Client: Which surface of the target does this binder cover? The target is a ribbon-helix-helix domain-containing protein from an unclassified Hyphomicrobium, and the binder is a three-helix minibinder of 63 residues.
Target sequence: MLQQRSWREGVPSDGKRPTKRSVIIGKRRTSVIIEDVFWDGLKEMARRRRRTMNRVLLEIATTADEGQSLSSAIRVAVFLHFYDIARGHI
Starting binder sequence: KSLKEILEKEIERLLKEGKISEEEFKKVKEKYHLGSKGEGDDEEEIQKFVKELIKFAKEREKQ

Co-folded model of the target and the binder:
């Protein structure tokens, strides 16, 4: 085995920290700070719904509680989406 | 509010609405430490749980 990368940090473990992501909500460009797992979940959620990331983000932003940050709303939306798929099987 | 507190409240809502069973509620809270104090390690466990949920959805779709 000559893979020097295997004994270094696994790249996925670095994704545990929130990372800044550029997004477009409606016509406004902004950013969200969020962990890789939730970002990846958001992408998968958009794919399953056959919608763009920006459209899913707009829907999340418009249904978020007043005072809830966009990052928080995304995390909750992603968790609930996939939890609903898995419930009764876990 | 922390991610853990928000998720705990949402899981409690699902229980009260009858969308999950008491066993599922208890299992989720115990397995992933929802409802306990603290951050850091608890945040990491929540992320692991979400990762498993995403993996489950992907595997189910392939079948």

Consultant: It covers a mostly helical, greasy surface. The target's F38, V76, F79, F82 and Y83 form its core, and charged residues surround them: K16, R47, R48, R75 and R87 are positive, E35, D40 and E44 negative. The binder's helix 1 lies along V76 and F79, helix 3 runs from K16 and E35 across to H89, and helix 2 adds V28 against Y83. Both the structures and the verdicts here are computed; none of it comes from an experiment.

Client: Take K19→Y/E24→R/K27→R/F56→W first. If these replacements were the only difference from the parent sequence, would predicted binding remain the same?

Consultant: No, it is predicted to decrease, by a large margin. In the parent sequence, K19 sits in a loop and its backbone hydrogen-bonds to the target's R87, while F56 on helix 3 rests against the target's I85, A86 and H89. E24 and K27 on helix 2 only graze the target. For this variant the model settles on no binding arrangement it trusts, so the new contacts can't be read and no single replacement can be blamed. The parent sequence stays.

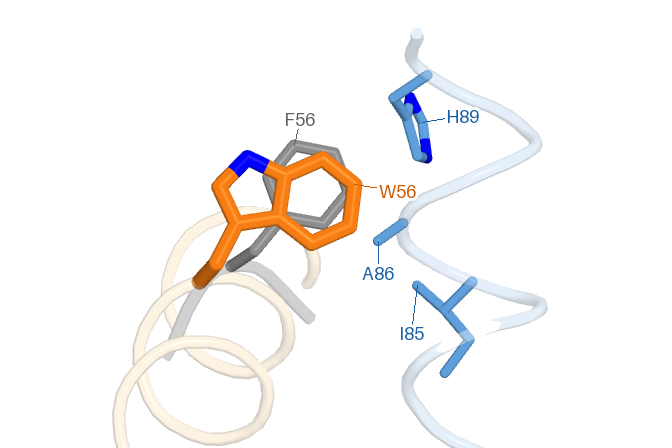
F56→W on the binder, with the target's I85, A86 and H89; the old side chain is gray, the new one orange and the target's residues blue. Each close-up shows one of several predicted models, with close polar atoms joined by dashes; the text counts only contacts that most of the models share.

Client: Does I54→M make this binder a weaker predicted binder of the target?

Consultant: No, a much stronger one by prediction. I54 is on helix 3, against the target's G41 and F82. M54 keeps both and adds D40. Nearby, the binder's Q47 now meets F38 and K51 meets V37, while L3 loses F38, E10 loses V76 and K58 loses E44. The likely reason is that methionine's longer, flexible side chain covers more of this surface than isoleucine's. This is a single replacement, so the gain belongs to it, and M54 is carried forward in the new parent sequence.

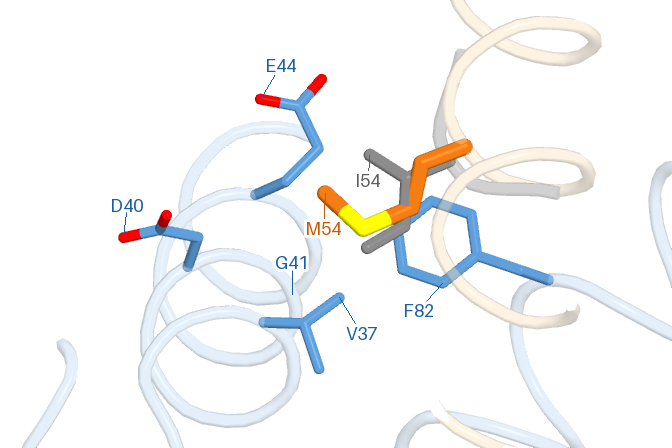
I54→M on the binder, with the target's V37, D40, G41, E44 and F82.

Client: Tag the I46→L/F49→L variant with one of: better, worse, tie.

Consultant: Worse, and by a lot, in the predictions. Both residues are on helix 3. L46 still lies against the target's F38 and F79, as I46 does. F49, however, rests on F79, and L49 holds no steady contact there. Losing the aromatic ring probably contributes, though the two replacements aren't tested apart. The parent sequence is unchanged.

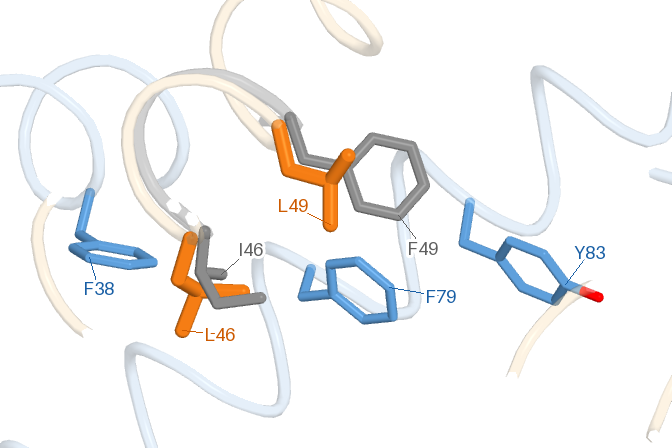
I46→L and F49→L on the binder, with the target's F38, F79 and Y83.

Client: For predicted binding to the target, is I11→L/E12→K/L53→I/E61→L an upgrade or a downgrade?

Consultant: A steep downgrade, as modelled. In the parent sequence, I11 on helix 1 touches the target's Y83, and L53 on helix 3 fills in among F79, F82 and Y83. E61, near the end of helix 3, forms salt bridges with R47 and R48, although the target's E44 is an unfavorable neighbor. E12 has no steady contact. The variant yields no trustworthy pose, so what replaces these contacts is unknown. Leucine at 61 can't form a salt bridge, which may matter, but the blame can't be divided. The parent sequence stays.

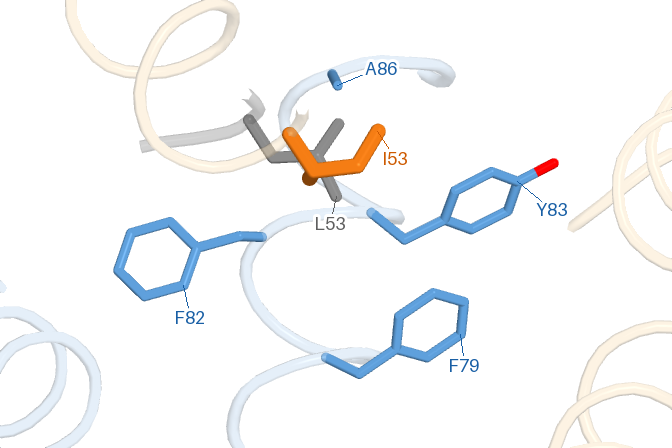
L53→I on the binder, with the target's F79, F82, Y83 and A86.

Client: What is the predicted verdict on I11→E alone?

Consultant: Detrimental, strongly so. I11 lies against the target's Y83 from helix 1, and E11 finds no steady partner at all. Q47, over on helix 3, also loses its contact with F38. The probable cause is polarity: a negative charge gains nothing beside the greasy surface that isoleucine covers. With only one replacement made, the predicted loss is due to it. The parent sequence keeps I11.

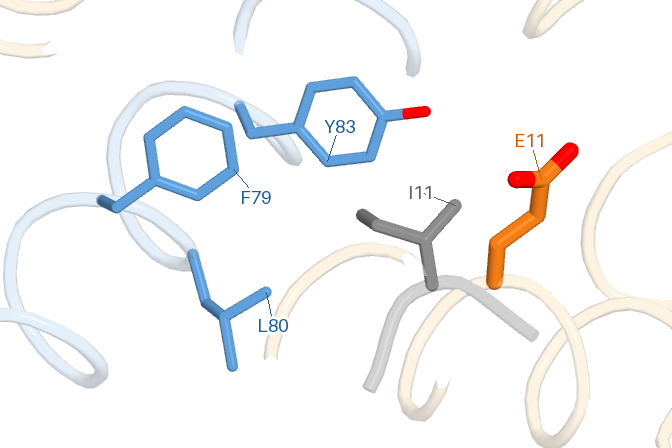
I11→E on the binder, with the target's F79, L80 and Y83.

Client: Choose one predicted label for L7→F/V28→F/M54→I/F56→L: beneficial, detrimental, or neutral.

Consultant: Detrimental, again by a large margin. F7 keeps the target's F79 but loses V76, while F28 still meets Y83 as V28 does. I54 gives up D40, and L56 loses hold of I85, A86 and H89 altogether. R60 partly compensates, resting on A86 and hydrogen-bonding to its backbone, and K58 reaches E44, but Q47 loses F38. Leucine is smaller than phenylalanine and has no ring, which may explain the empty spot at 56. The replacements come together, so their shares are unknown, and the parent sequence remains.

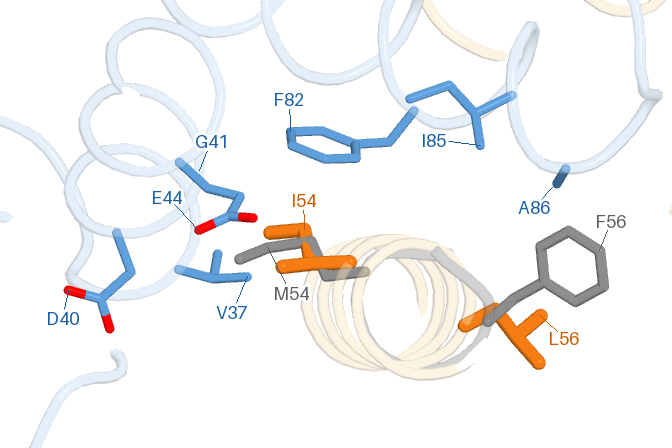
M54→I and F56→L on the binder, with the target's V37, D40, G41, E44, F82, I85 and A86.

Client: If I20→V/I46→V/Q47→R/M54→V were the only difference from the parent sequence, would predicted binding remain the same?

Consultant: No, it is expected to decrease greatly. V20, in the loop, now only grazes the target's R87, and V46 loses F79 and only brushes F38. V54 keeps F82 but not D40 or G41. Q47's side chain hydrogen-bonds to the backbone of the target's K16; R47 on the binder rests on K16, E35 and V37 without that bond, and loses F38. K51 also loses V37, though K58 gains E44. Three of the four replacements shorten a greasy side chain, which plausibly leaves the surface less well filled. No single one is isolated, and the parent sequence stands.

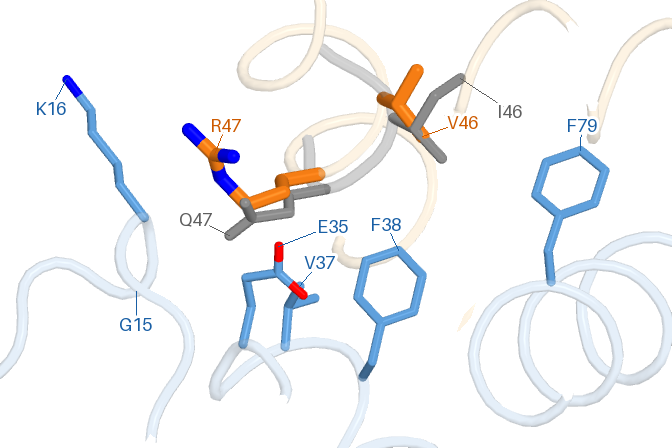
Q47→R and I46→V on the binder, with the target's G15, K16, E35, V37, F38 and F79.

Client: Does L14→F/L53→W/R60→Q/E61→Q make this a weaker predicted binder of the target?

Consultant: Yes, weaker, by a plain margin. F14 keeps L14's contact with the target's Y83. W53 holds F82 and picks up A86 and H89, but gives up F79 and Y83. Q60 swaps a hydrogen bond to H89 for one to R48, and Q61 rests on R47 without the salt bridges E61 makes to R47 and R48. I11 and F49 gain some greasy contacts, while Q47 loses its bond to K16, F56 loses A86 and A57 loses I85. Losing the negative charge at 61 is one likely cost among several changes. The parent sequence is kept.

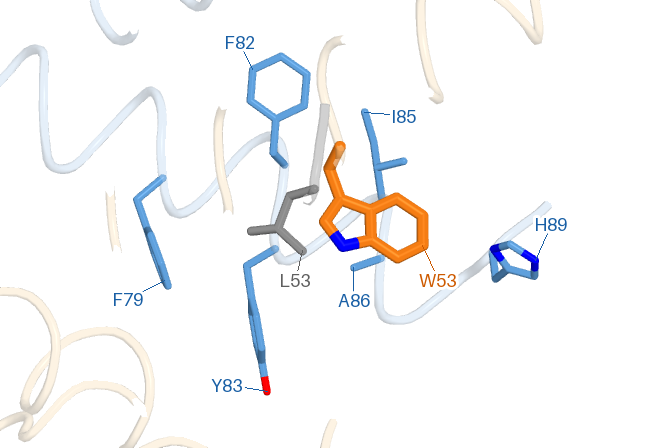
L53→W on the binder, with the target's F79, F82, Y83, I85, A86 and H89.

Client: Tag the E10→G variant with one of: better, worse, tie.

Consultant: Worse, by a large predicted margin. E10, on helix 1, rests against the target's L80; G10 only skims L80 and V76. L3 gains F38 and L14 gains L80, yet Q47 loses F38 and V50 loses F79. Glycine has no side chain to make contact and tends to loosen a helix, so either effect could be at work. The replacement is tested alone, and the parent sequence retains E10.

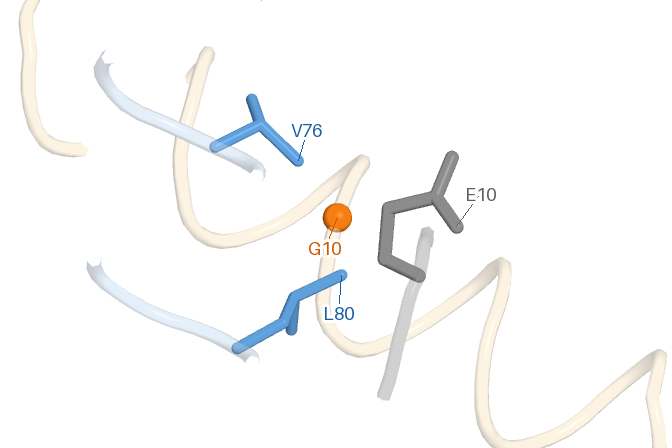
E10→G on the binder, with the target's V76 and L80.

Client: For predicted binding to the target, is L7→I/Q47→A/L53→P/F56→K an upgrade or a downgrade?

Consultant: A large downgrade. At stake are L7 against the target's V76 and F79, Q47's bond to K16 and its contacts with E35, V37 and F38, L53 among F79, F82 and Y83, and F56 on I85, A86 and H89. The model offers no reliable pose for the variant, so the fate of each contact is unknown. Proline commonly disrupts a helix, which makes L53→P a reasonable suspect, though not a proven one. The parent sequence stays.

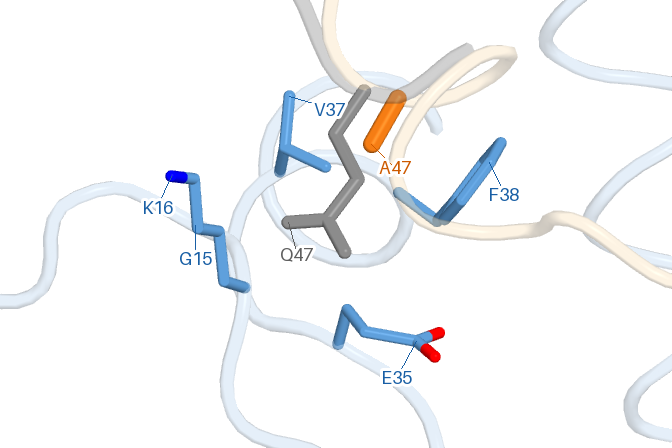
Q47→A on the binder, with the target's G15, K16, E35, V37 and F38.

Client: What is the predicted verdict on Q47→E/M54→I?

Consultant: Detrimental, by a wide margin. E47 still touches the target's K16, E35 and V37, but loses the hydrogen bond to K16's backbone and the contact with F38. It also places a negative charge near the target's E35, where repulsion is likely. I54 drops D40. Elsewhere L3 gains F38 and K58 gains E44, while I11 loses Y83. The two replacements aren't separated here, and the parent sequence keeps Q47 and M54.

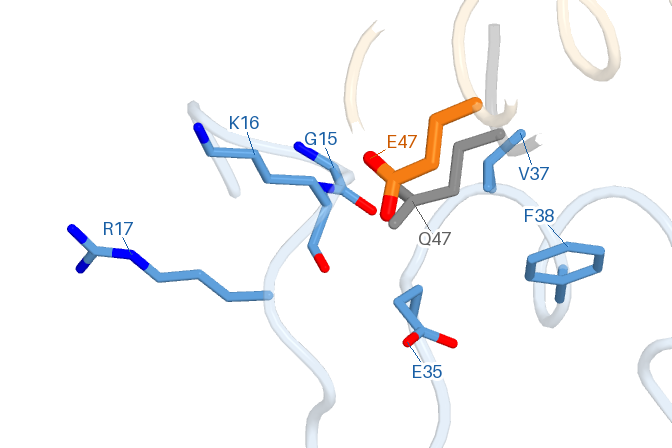
Q47→E on the binder, with the target's G15, K16, R17, E35, V37 and F38.

Client: Choose one predicted label for L14→I: beneficial, detrimental, or neutral.

Consultant: Detrimental, and strongly. L14, on helix 1, rests on the target's Y83. I14 merely grazes L80 and R87, and the neighboring I11 loses Y83 too. The two side chains are equally greasy and the same size, so the difference presumably lies in their branching. The lost contacts fit the direction of the result but don't fully explain how large it is. The parent sequence keeps L14.

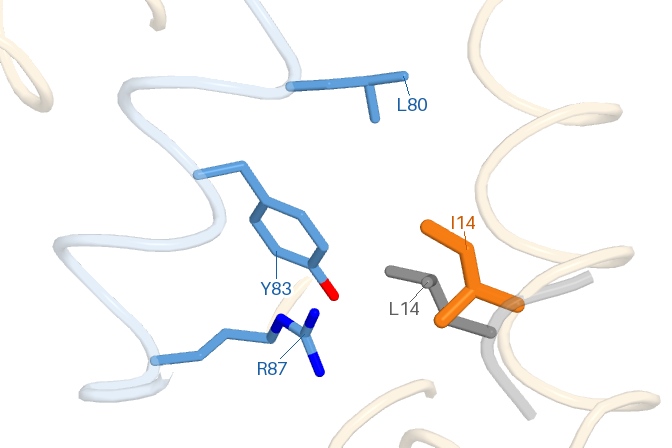
L14→I on the binder, with the target's L80, Y83 and R87.

Client: If L3→W/L7→I were the only difference from the parent sequence, would predicted binding remain the same?

Consultant: No, it is predicted to increase, by a plain margin. L3, near the start of helix 1, rests on the target's R75. W3 keeps R75 and adds F38 and S72, while I7 holds V76 and F79 just as L7 does. E24 gains R87, and Q47 loses F38. Tryptophan's greater size probably accounts for the wider reach at 3, but the pair isn't split, so the credit is shared. Both W3 and I7 pass into the new parent sequence.

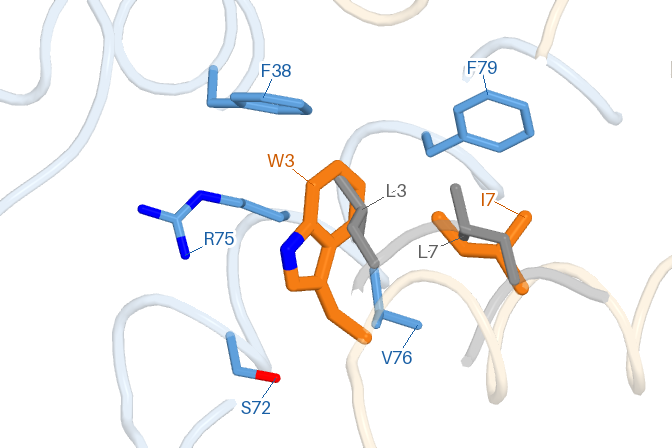
L3→W and L7→I on the binder, with the target's F38, S72, R75, V76 and F79.

Client: Does W3→D/E43→V/F49→Y/R60→N make this a weaker predicted binder of the target?

Consultant: No, a stronger one, by a plain margin. D3 gives up W3's contact with the target's F38, but forms a salt bridge with R75, hydrogen-bonds to S72 and touches V76. E43, on helix 3, sits near the like-charged E35; V43 rests on F38 and R75 instead. Y49 keeps F79 but loses I90, and N60 loses R60's bond to H89. I46 and Q47 gain F38 and V50 gains V78, against losses at I11, L14 and E24. Better charge matching at 3 and 43 is a plausible reason, though nothing isolates it. All four replacements are carried forward.

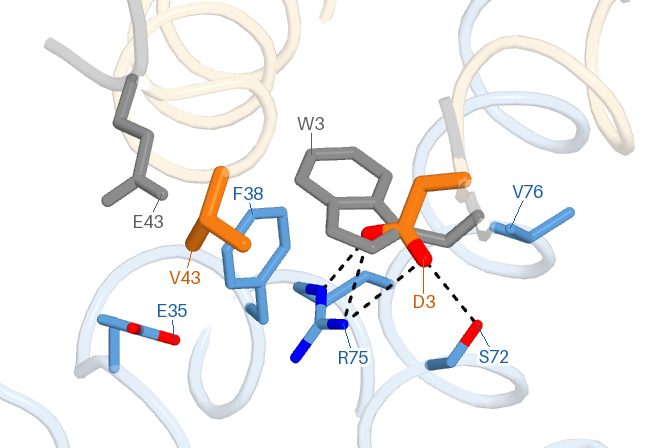
W3→D and E43→V on the binder, with the target's E35, F38, S72, R75 and V76.

Client: Tag the E10→F/K19→N/I20→Q/Y32→R variant with one of: better, worse, tie.

Consultant: Worse, by a large predicted margin. The whole pose shifts. F10 trades the target's L80 for F79, N19 touches G67 in place of the backbone bond to R87, and Q20 finds no steady contact. Y32, on helix 2, rests on F79, whereas R32 holds nothing. D3 and I7 lose V76, I6 loses Q68, and M54 gains D40. Putting a charge where Y32's ring meets F79 may well hurt, but the group can't be untangled. The parent sequence stays.

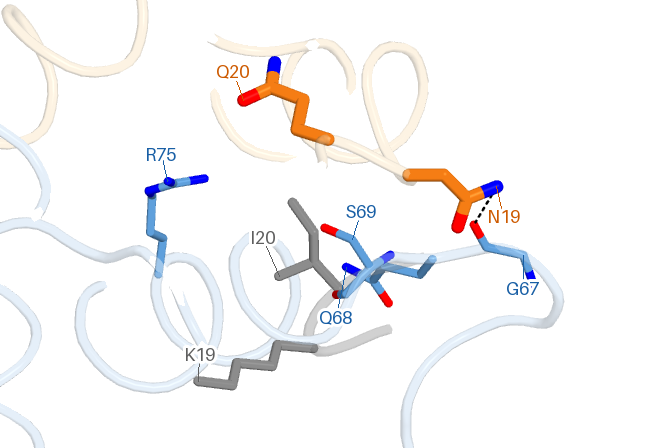
K19→N and I20→Q, with the old binder laid onto the new pose and the target's G67, Q68, S69 and R75.

Client: For predicted binding to the target, is K58→E an upgrade or a downgrade?

Consultant: Neither; it is a sideways move. K58, on helix 3, only brushes the target's R48, and so does E58. E24 gains a hydrogen bond to the backbone of G88, with no clear effect on the prediction. A contact this slight probably explains why reversing the charge matters so little. The parent sequence keeps K58.

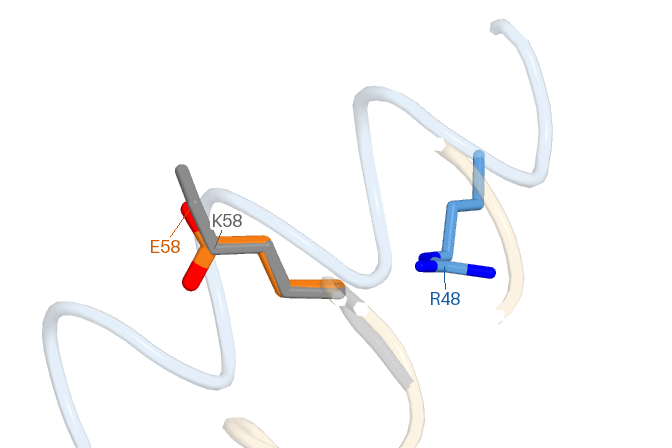
K58→E on the binder, with the target's R48.

Client: What is the predicted verdict on F56→H?

Consultant: Neutral. H56 keeps the target's A86 but loses I85 and H89, so the contacts alone would suggest a loss that the prediction doesn't show. Histidine is still an aromatic ring, which may help it stand in. The parent sequence keeps F56.

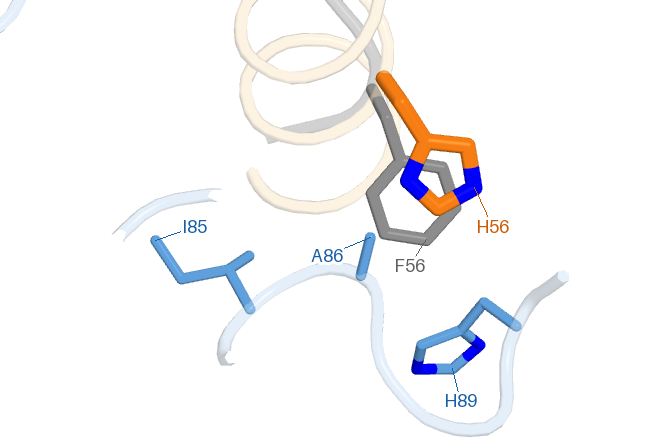
F56→H on the binder, with the target's I85, A86 and H89.

Client: Which sequence is the overall best, then?

Consultant: The parent sequence that took on D3, V43, Y49 and N60, and that already carried I7 and M54. It is predicted to be far better than the starting binder, and its modelled interface is confident.
Final binder sequence: KSDKEIIEKEIERLLKEGKISEEEFKKVKEKYHLGSKGEGDDVEEIQKYVKELMKFAKENEKQ

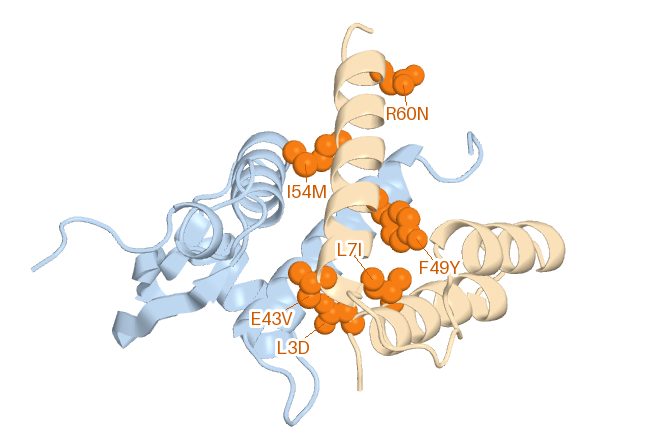
The whole final complex, with the target in pale blue, the binder in pale orange and the side chains that differ from the start as orange spheres.

Client: What does this target want from a binder?

Consultant: The predictions favor a greasy core with charges placed carefully around it. On helix 1, keep isoleucine at 11 and leucine at 14, facing the target's L80, Y83 and R87; glutamate at 11 and isoleucine at 14 each fail alone. Position 10 needs a real side chain, since glycine is costly there. At 3, aspartate suits R75 and S72, though tryptophan also appears in an improved variant.

On helix 3, methionine at 54 has the clearest support, having been tested alone against isoleucine. Isoleucine at 46 and leucine at 53 cover F38, F79, F82 and Y83, and every variant that changes either does worse, always alongside other replacements. An aromatic residue at 49 looks sensible, with the same doubt. At 47, neutral glutamine reaches K16's backbone; arginine, glutamate and alanine all appear in losing groups. Valine at 43 avoids a negative charge near E35, while glutamate at 61 can pair with R47 and R48.

Some positions are forgiving: 58 accepts either charge, and 56 accepts histidine for phenylalanine. What the predictions warn against is a charge within the greasy core, a negative charge beside E35, and side chains too short to fill the surface.